# A minibinder against an acyl-CoA thioesterase from Hamadaea

The target is an acyl-CoA thioesterase from Hamadaea, a type of enzyme that hydrolyses the thioester bond of acyl-CoA. The site comprises a strand carrying Lys90 and Leu91, the turn from Gly92 through Arg93 and Ser94 to Ser95, and a neighbouring helix presenting Glu133, Asp134, Leu136, Ala137 and Glu140.

Target sequence: MTETLQYAGVIRQVVVHFDDLDPSAVVHNSRYALLLERAVSNWFSDHGYSFANGRPSSEDMVVGVREFAITYNVPIRGTGPIDVHFWIDKLGRSSAVYGFRFLSPDHTTVYAEGRRVMVKMDFATGVPVPWTEDGLALVEPLVRR

Starting binder, 72 residues: DPRVRPNAEGGLVVSGADGRERVLIYPDPKVDPPVSVFERDPDAANEPDPYIYVGRFASVDAALAEARRLLA

Computed backbone of the complex, before any changes:
């Protein structure tokens, strides 16, 4: 409840570090995918997912990114905390379409926003693999209704 | 109901009147609610897995009722 705002999904804080910045001291366009990954991984870690020991704790972690699309509205200047808001717009049997926004900590500025399409697949064949039933149940609160 | 058949994954598949597979149903008693339902997305005809998650239901009978509503 307290982690939920007026929007679907969740908000997680990430910290912009010096190595995320370009020479103008704004977040480099290429770093947003990593910042999103940190926020999403943090949420899943709170729900028992782990890559400790170099192995995924769930087969649902063995996924690829099929699409990453982002619109840059306002530069993120300097180091420090920002908020990442993410949700699921469409939950397929073997895929998930995430929506996301990068927000100032007071949520008055939308720095960037977009979508990320994840596909679970067999590494060797490229064939889609269904999400586990536990995985579907876990992410259902993220699905925008 | 002849449109309802078991599938190779331990679930059920429900076909529409045209004989095309349209709904998948998977019971898993370890998850609450225990029965998941997926519907074929007509806009995803060219995707390798065109099914989308509809939700979870308390029983196979409830899932089949949902499949009927989706196919109506």
């Amino acid at each position: 409840m307290t982690e939920t705002l007026q929007y679907a999904g969740v908000i997680r804080q990430v910290v912009v570090h010096f190595d995320d910045l370009d020479p103008s001291a704004v977040v480099h366009n290429s770093r947003y995918a990593l910042l999103l990954e940190r926020a999403v991984s943090n949420w899943f870690s709170d729900h028992g997912y782990s890559f400790a020991n170099g192995r995924p704790s769930s087969e649902d972690m063995v996924v690829g990114v099929r699409e990453f699309a982002i619109t840059y509205n306002v530069p993120i200047r300097g180091t420090g905390p920002i908020d990442v808001h993410f949700w699921i717009d469409k939950l397929g049997r073997s895929s998930a379409v995430y929506g996301f926004r990068f927000l100032s900590p007071d949520h008055t500025t939308v720095y960037a926003e977009g979508r990320r399409v994840m596909v679970k697949m067999d590494f060797a064949t490229g064939v889609p693999v269904p999400w586990t039933e536990d995985g579907l149940a876990l992410v259902e609160p993220l699905v925008r209704r | 109901d002849p449109r309802v058949r078991p599938n190779a994954e331990g679930g059920l598949v429900v076909s529409g009147a045209d004989g095309r597979e349209r709904v998948l149903i998977y019971p898993d008693p370890k998850v609450d609610p225990p029965v998941s339902v997926f519907e074929r997305d007509p806009d995803a005809a060219n995707e390798p897995d065109p099914y989308i998650y509809v939700g979870r239901f308390a029983s196979v009978d409830a899932a089949l009722a949902e499949a009927r509503r989706l196919l109506a």

All structures and binding outcomes described here come from computation, not from measurement. Each design is made from the current lead, initially the starting binder, and compared with it.

## The binder's sheet, between Arg93 and the helix

With valine in place of the binder's Tyr26, the modelled interaction gets much weaker. This tyrosine, on the third strand, hydrogen-bonds to the target's Arg93. Valine has neither the reach nor the hydroxyl to do so, and the variant cannot be placed reliably on the target. The missing bond may contribute, at least in this sequence background.

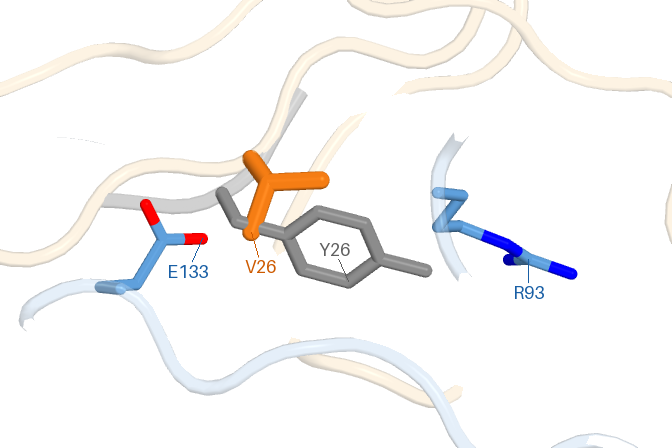
Valine replaces Tyr26 near the target's Arg93 and Glu133, with the old side chain gray, the new one orange and target residues blue. Dashes in these pictures mark polar contacts in a single prediction; the text goes by what most predictions agree on, which may be fewer bonds.

Glutamate in place of Tyr51 and histidine in place of Arg56, both on the binder's fifth strand, weaken the modelled interaction. Tyr51 lies against the target's Arg93 and shares a backbone hydrogen bond with it; glutamate gains a salt bridge but loses that backbone bond. Histidine trades the salt bridge between Arg56 and the target's Glu133 for a hydrogen bond, while touching Leu136 as well as Ala137. Other contacts shift too, so neither mutation can be blamed alone.

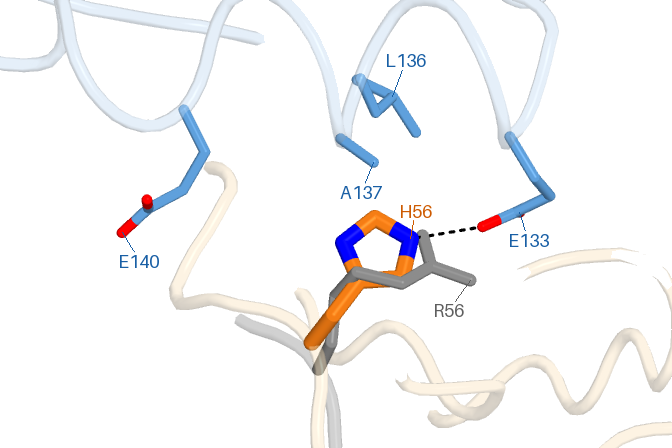
Histidine replaces Arg56 beside the target's Glu133, Leu136, Ala137 and Glu140.

Methionine in place of Phe38, on the binder's fourth strand, leaves the modelled interaction about the same. Both side chains rest against the target's Arg93 and Leu136, which suggests that a flexible nonpolar chain can stand in for the ring. A salt bridge from the binder's Glu9 to Arg93 disappears without evident cost. The starting binder remains the current lead.

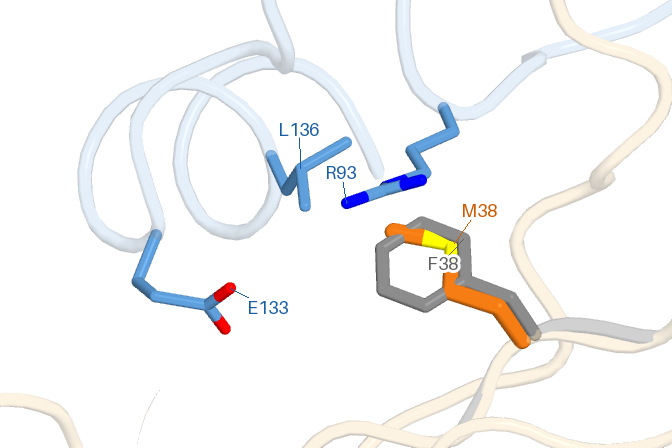
Methionine replaces Phe38 near the target's Arg93, Glu133 and Leu136.

When histidine takes the place of the binder's Tyr53, the modelled interaction becomes far weaker. From the fifth strand, Tyr53 pairs its backbone with the target's Leu91, lays its ring against Leu91, Leu136 and Glu140, and hydrogen-bonds to Glu140. The histidine variant has no dependable bound arrangement. Its smaller, more polar ring probably cannot both cover the leucines and reach the glutamate.

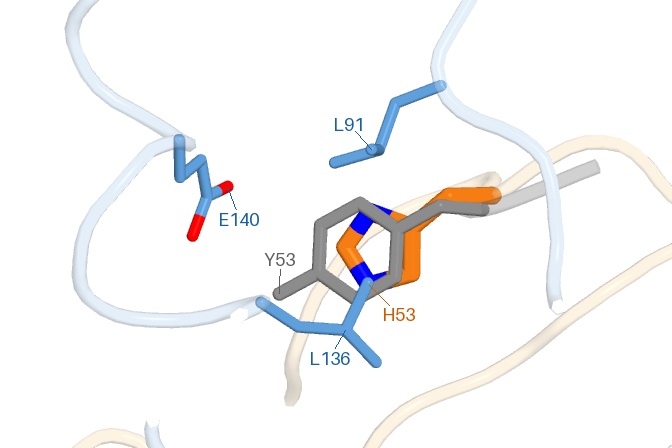
Histidine replaces Tyr53 among the target's Leu91, Leu136 and Glu140.

The next design has aspartate in place of Glu9, valine in place of Phe38 and leucine in place of Tyr53, and its modelled interaction is much weaker. Its position on the target is uncertain. Aspartate shortens the loop side chain that reaches the target's Arg93, valine offers Leu136 less surface, and leucine has no hydroxyl for Glu140. Any of these could matter.

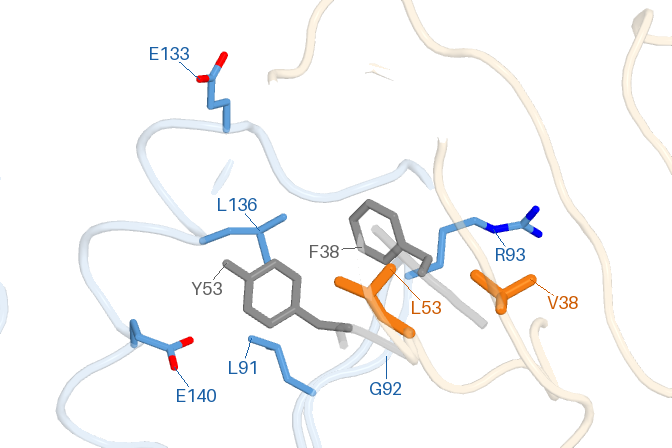
Leucine replaces Tyr53 and valine replaces Phe38 near the target's Leu91, Arg93, Leu136 and Glu140.

Proline in place of Ala8, valine in place of Tyr26 and methionine in place of Phe38 together make the modelled interaction stronger. Position 8, in a binder loop, has no lasting contact with the target before or after. Val26 gives up the hydrogen bond to the target's Arg93 and sits against Glu133, while Met38 keeps the contacts with Arg93 and Leu136.

Alone, Val26 is predicted to be harmful and Met38 neutral, so the surrounding sequence evidently matters. Proline may stiffen its loop, but the contacts do not explain the gain. All three mutations pass into the current lead.

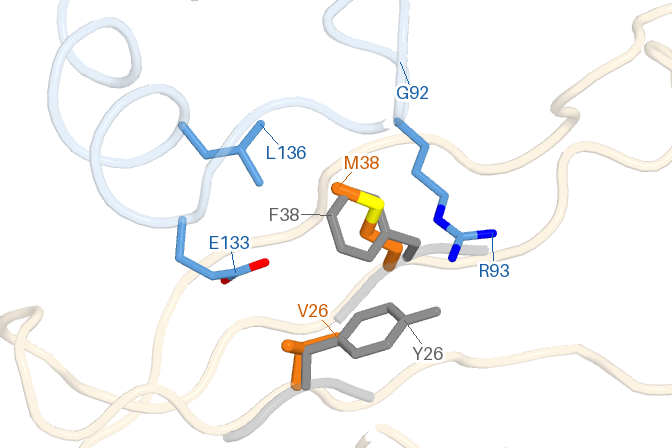
Methionine replaces Phe38 and valine replaces Tyr26 near the target's Gly92, Arg93, Glu133 and Leu136.

## The binder's loops and the region around Lys90

The modelled interaction strengthens with arginine in place of Lys30 and aspartate in place of Glu47, both in binder loops. Position 30 only grazes the target's Asp134 in either form. Position 47 switches its salt bridge from the target's Arg66 to Lys90, which loses its bridge to the binder's Asp41.

Nearby, the binder's Asp49 gains a backbone hydrogen bond to Lys90, and both Asp49 and Met38 now touch Gly92, although Tyr51 loses its backbone bond to Arg93. A better seating of the loop is a plausible explanation, but the two mutations are not separated. Both join the current lead.

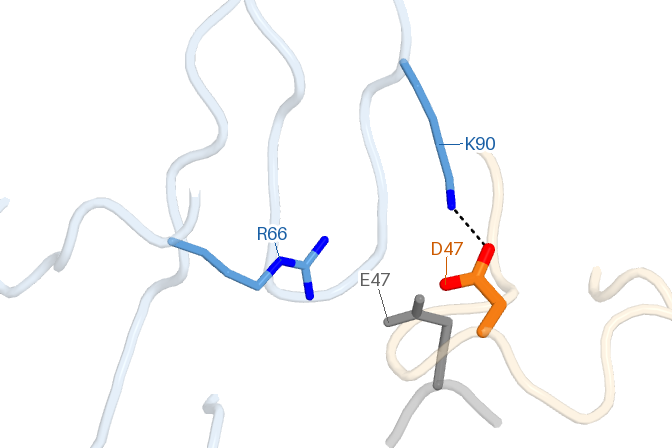
Aspartate replaces Glu47, shown with the target's Arg66 and Lys90.

A design with alanine in place of Ser36, serine in place of Asp49 and glutamine in place of Tyr51 has a far weaker modelled interaction. In the current lead, Ser36 on the fourth strand hydrogen-bonds to the target's Glu133, and Tyr51 lies along Arg93. Asp49 bonds to the backbone of Arg93, Ser94 and Ser95 and to both serine side chains. The variant, for which no trustworthy complex emerges, gives up a hydroxyl, a carboxylate and a ring at once.

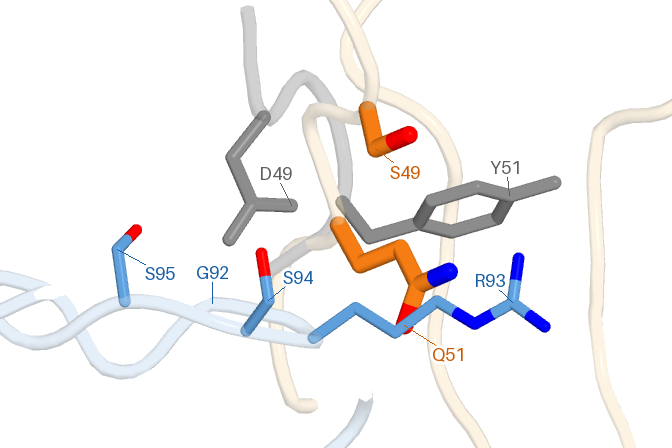
Serine at 49 and glutamine at 51 are laid onto the earlier design's pose beside the target's Gly92, Arg93, Ser94 and Ser95.

Alanine in place of Leu24, aspartate in place of Val26 and histidine in place of Asp49 also weaken the modelled interaction greatly. With the binding geometry unresolved, the reasons are conjectural. Alanine trims a third-strand side chain that supports the target's Arg93, aspartate brings negative charge toward Glu133, and histidine puts a ring where a compact carboxylate meets the turn.

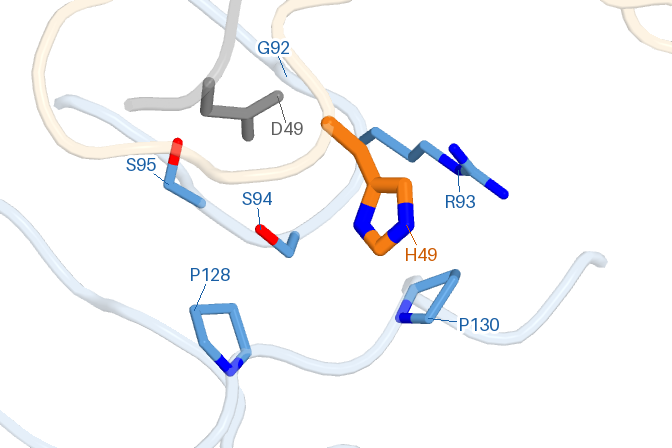
Histidine in place of Asp49 is laid onto the earlier design's pose near the target's Gly92 to Ser95, Pro128 and Pro130.

Arginine in place of the binder's Asp47 is enough to make the modelled interaction much weaker, and no convincing docking remains. The mutation turns the acidic partner of the target's Lys90 into a like charge. Since both glutamate and aspartate find basic partners from this position, a preference for negative charge is a reasonable inference.

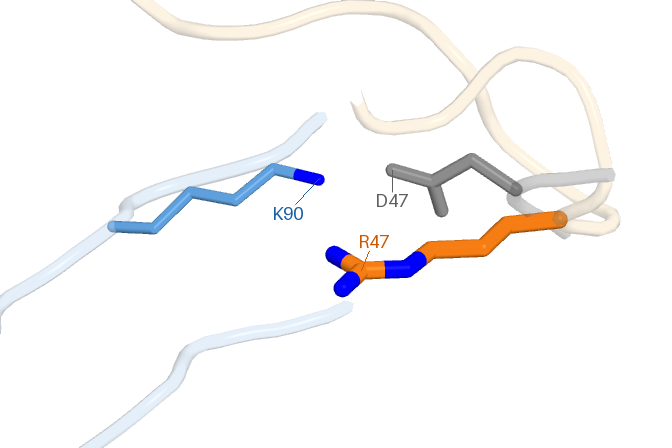
Arginine in place of Asp47 is laid onto the earlier design's pose beside the target's Lys90.

Threonine in place of Ile52, on the binder's fifth strand, makes the modelled interaction stronger. Both residues lean against the target's Lys90, so the contacts offer no clear reason. Threonine keeps the branched shape that suits a strand, and its polarity may be more comfortable beside a charged lysine. Thr52 becomes part of the current lead.

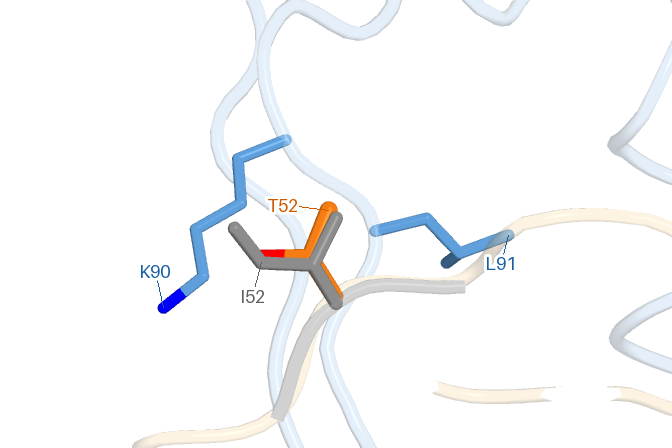
Threonine replaces Ile52 next to the target's Lys90 and Leu91.

## The acidic face of the helix

With serine in place of Val31 and lysine in place of Arg56, the modelled interaction is far weaker and the binder's placement doubtful. Val31, in a loop, rests against the target's Glu133 and Asp134, while Arg56 bridges to Glu133 and touches Ala137. Lysine preserves the charge but lacks arginine's broad hydrogen-bonding tip, and serine supplies less nonpolar surface. Either change could be responsible.

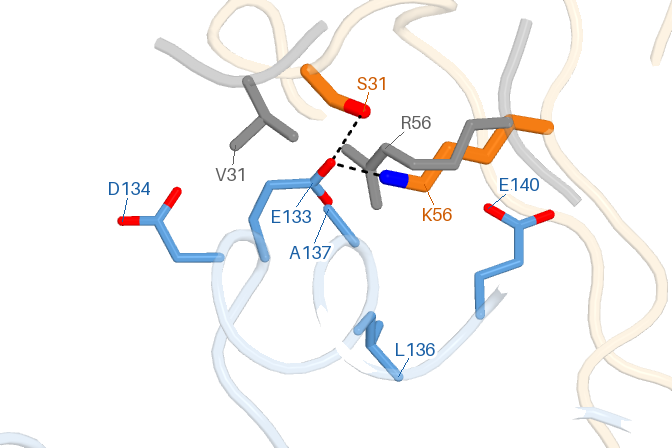
Lysine replaces Arg56 and serine replaces Val31 along the target's helix at Glu133, Asp134, Leu136, Ala137 and Glu140.

Asparagine in place of Asp28, glycine in place of Ser36 and glutamine in place of Tyr53 give a much weaker modelled interaction. The loop residue Asp28 and the strand residue Ser36 both meet the target's Glu133 in the current lead. Glycine removes the serine's hydrogen bond and may loosen the strand, while glutamine lacks a ring to cover Leu91 and Leu136. The prediction is too uncertain to show replacement contacts.

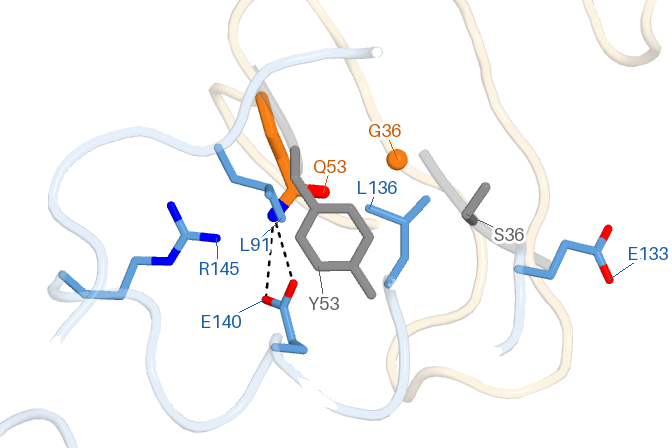
Glutamine replaces Tyr53 and glycine replaces Ser36 near the target's Leu91, Glu133, Leu136 and Glu140.

## The turn at Arg93 and the adjoining leucines

The modelled interaction weakens sharply with isoleucine in place of Val31, arginine in place of Met38 and leucine in place of Tyr51. No clear binding mode survives. Arginine at 38 would bring positive charge beside the target's Arg93 and the nonpolar Leu136, a likely mismatch. However, the design also adds bulk next to Glu133 and removes the ring that flanks Arg93.

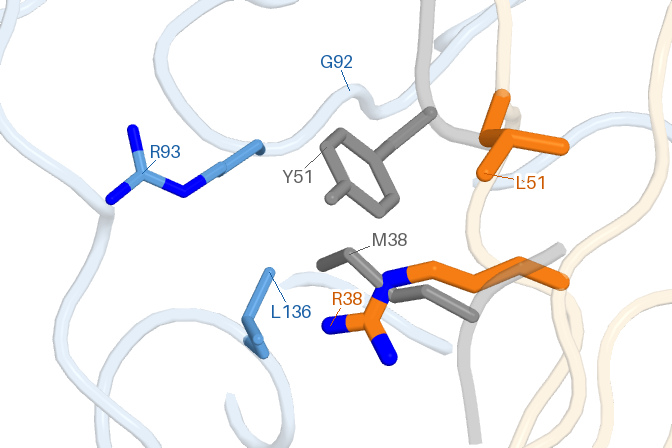
Leucine replaces Tyr51 and arginine replaces Met38 near the target's Gly92, Arg93 and Leu136.

Methionine in place of the binder's Asp49, with no other mutation, leaves the modelled interaction far weaker and the complex poorly defined. A carboxylate is well suited to the backbone NH groups and serine hydroxyls of the target's turn, and methionine cannot reproduce that network. The same loss would fit the serine and histidine designs at this position.

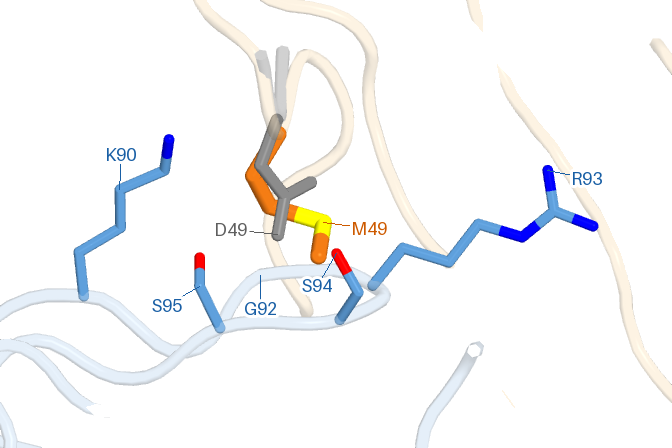
Methionine in place of Asp49 is laid onto the earlier design's pose beside the target's Lys90 and Gly92 to Ser95.

Pairing glutamate in place of Leu24 with leucine in place of Tyr53 makes the modelled interaction much weaker. Glutamate might seem a natural partner for the target's Arg93, but it replaces a nonpolar contact, and the variant finds no secure position. Leucine again forfeits the hydrogen bond to Glu140. Every design lacking Tyr53 fares badly in the predictions, although only histidine tests that position alone.

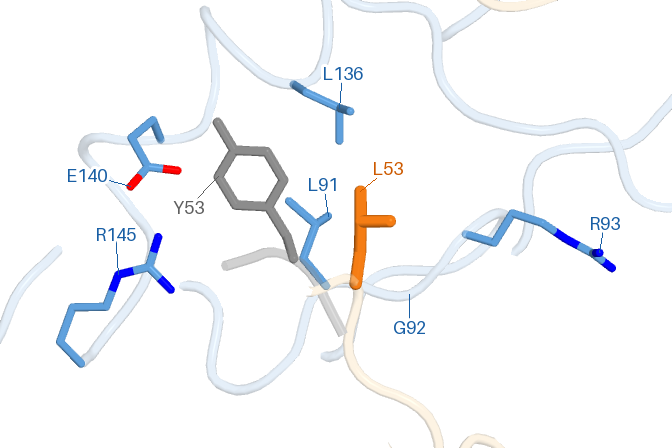
Leucine replaces Tyr53 near the target's Leu91, Arg93, Leu136 and Glu140.

For arginine in place of the binder's Tyr51, the modelled interaction is far weaker, with no reliable orientation. Tyrosine offers the target's Arg93 a flat, uncharged surface. Arginine probably loses that fit while adding electrostatic repulsion.

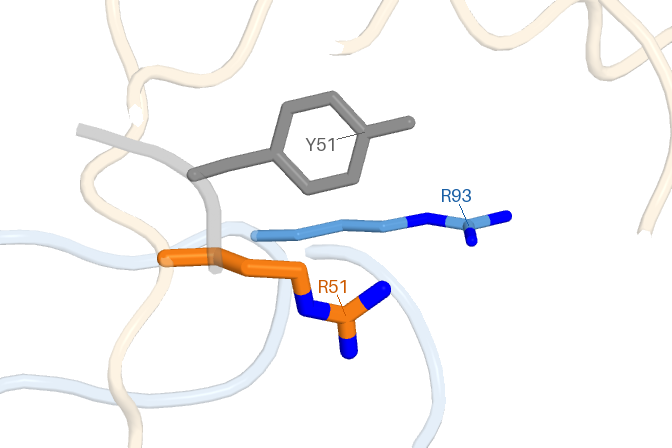
Arginine replaces Tyr51 beside the target's Arg93.

## The fifth strand's contacts with helix and turn

Alanine in place of Asp28 and tryptophan in place of Arg56 greatly weaken the modelled interaction. Ala28 still touches the target's Glu133, but Trp56 lies against Leu136 and Glu140, hydrogen-bonding to the latter, and the salt bridge to Glu133 is gone. The binder's Ser36 and Val26 also lose their contacts with Glu133. Arg30 gains contacts there and a salt bridge to Asp134, apparently without making up the difference.

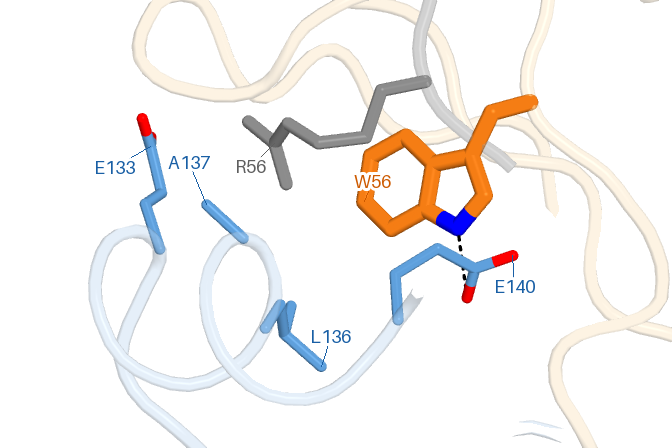
Tryptophan replaces Arg56 beside the target's Glu133, Leu136, Ala137 and Glu140.

With glycine in place of Tyr51, the modelled interaction gets much weaker. The binder shifts, and Gly51 only brushes the target's Lys90, Leu91 and Gly92. The binder's Glu9 and Leu24 lose hold of Arg93, while Val26 moves onto it from Glu133. Because glycine adds no charge, repulsion cannot explain every loss at position 51; the tyrosine ring probably helps to seat the binder around Arg93.

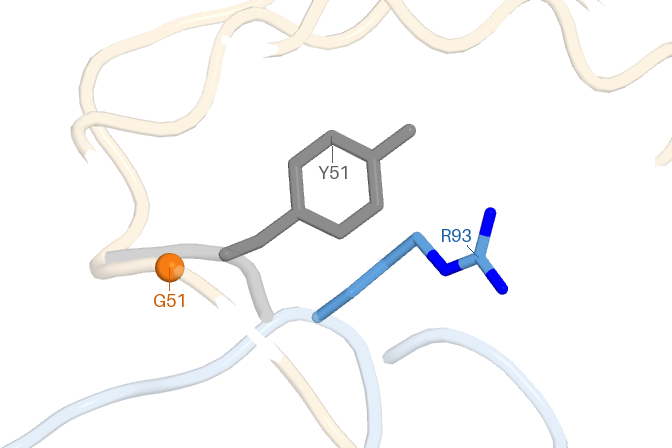
Glycine replaces Tyr51 beside the target's Arg93.

## What the target asks of a binder

The best design overall carries Pro8, Val26, Arg30, Met38, Asp47 and Thr52. Its modelled interaction is far stronger than that of the starting binder, and its interface is predicted with confidence.

Final binder: DPRVRPNPEGGLVVSGADGRERVLIVPDPRVDPPVSVMERDPDAANDPDPYTYVGRFASVDAALAEARRLLA

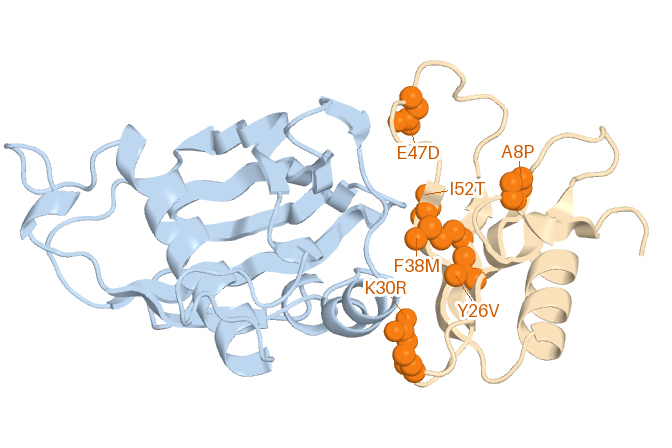
The whole final complex, with the target pale blue, the binder pale orange and the side chains that differ from the start shown as orange spheres.

Along the target's strand and turn, the predictions favor aspartate at binder position 49 for the hydrogen-bond network, an acid at 47 for Lys90, and threonine over isoleucine at 52. Arg93 is best flanked by tyrosine at 51 and nonpolar side chains at 24 and 38, with Glu9 supplying a salt bridge. Val26 is favored only in company with other mutations.

Toward the helix, they favor tyrosine at binder position 53, which covers Leu91 and Leu136 and bonds to Glu140, while the adjacent Val54 backbone bonds to the target's Arg145. Arg56, Ser36 and Val31 around Glu133 appear worth keeping, though the evidence comes only from combined mutations. The predictions argue against positive charge at 47 or 51, against removing the carboxylate at 49, and against replacing either tyrosine at 51 or 53, even when the substitute offers a new salt bridge.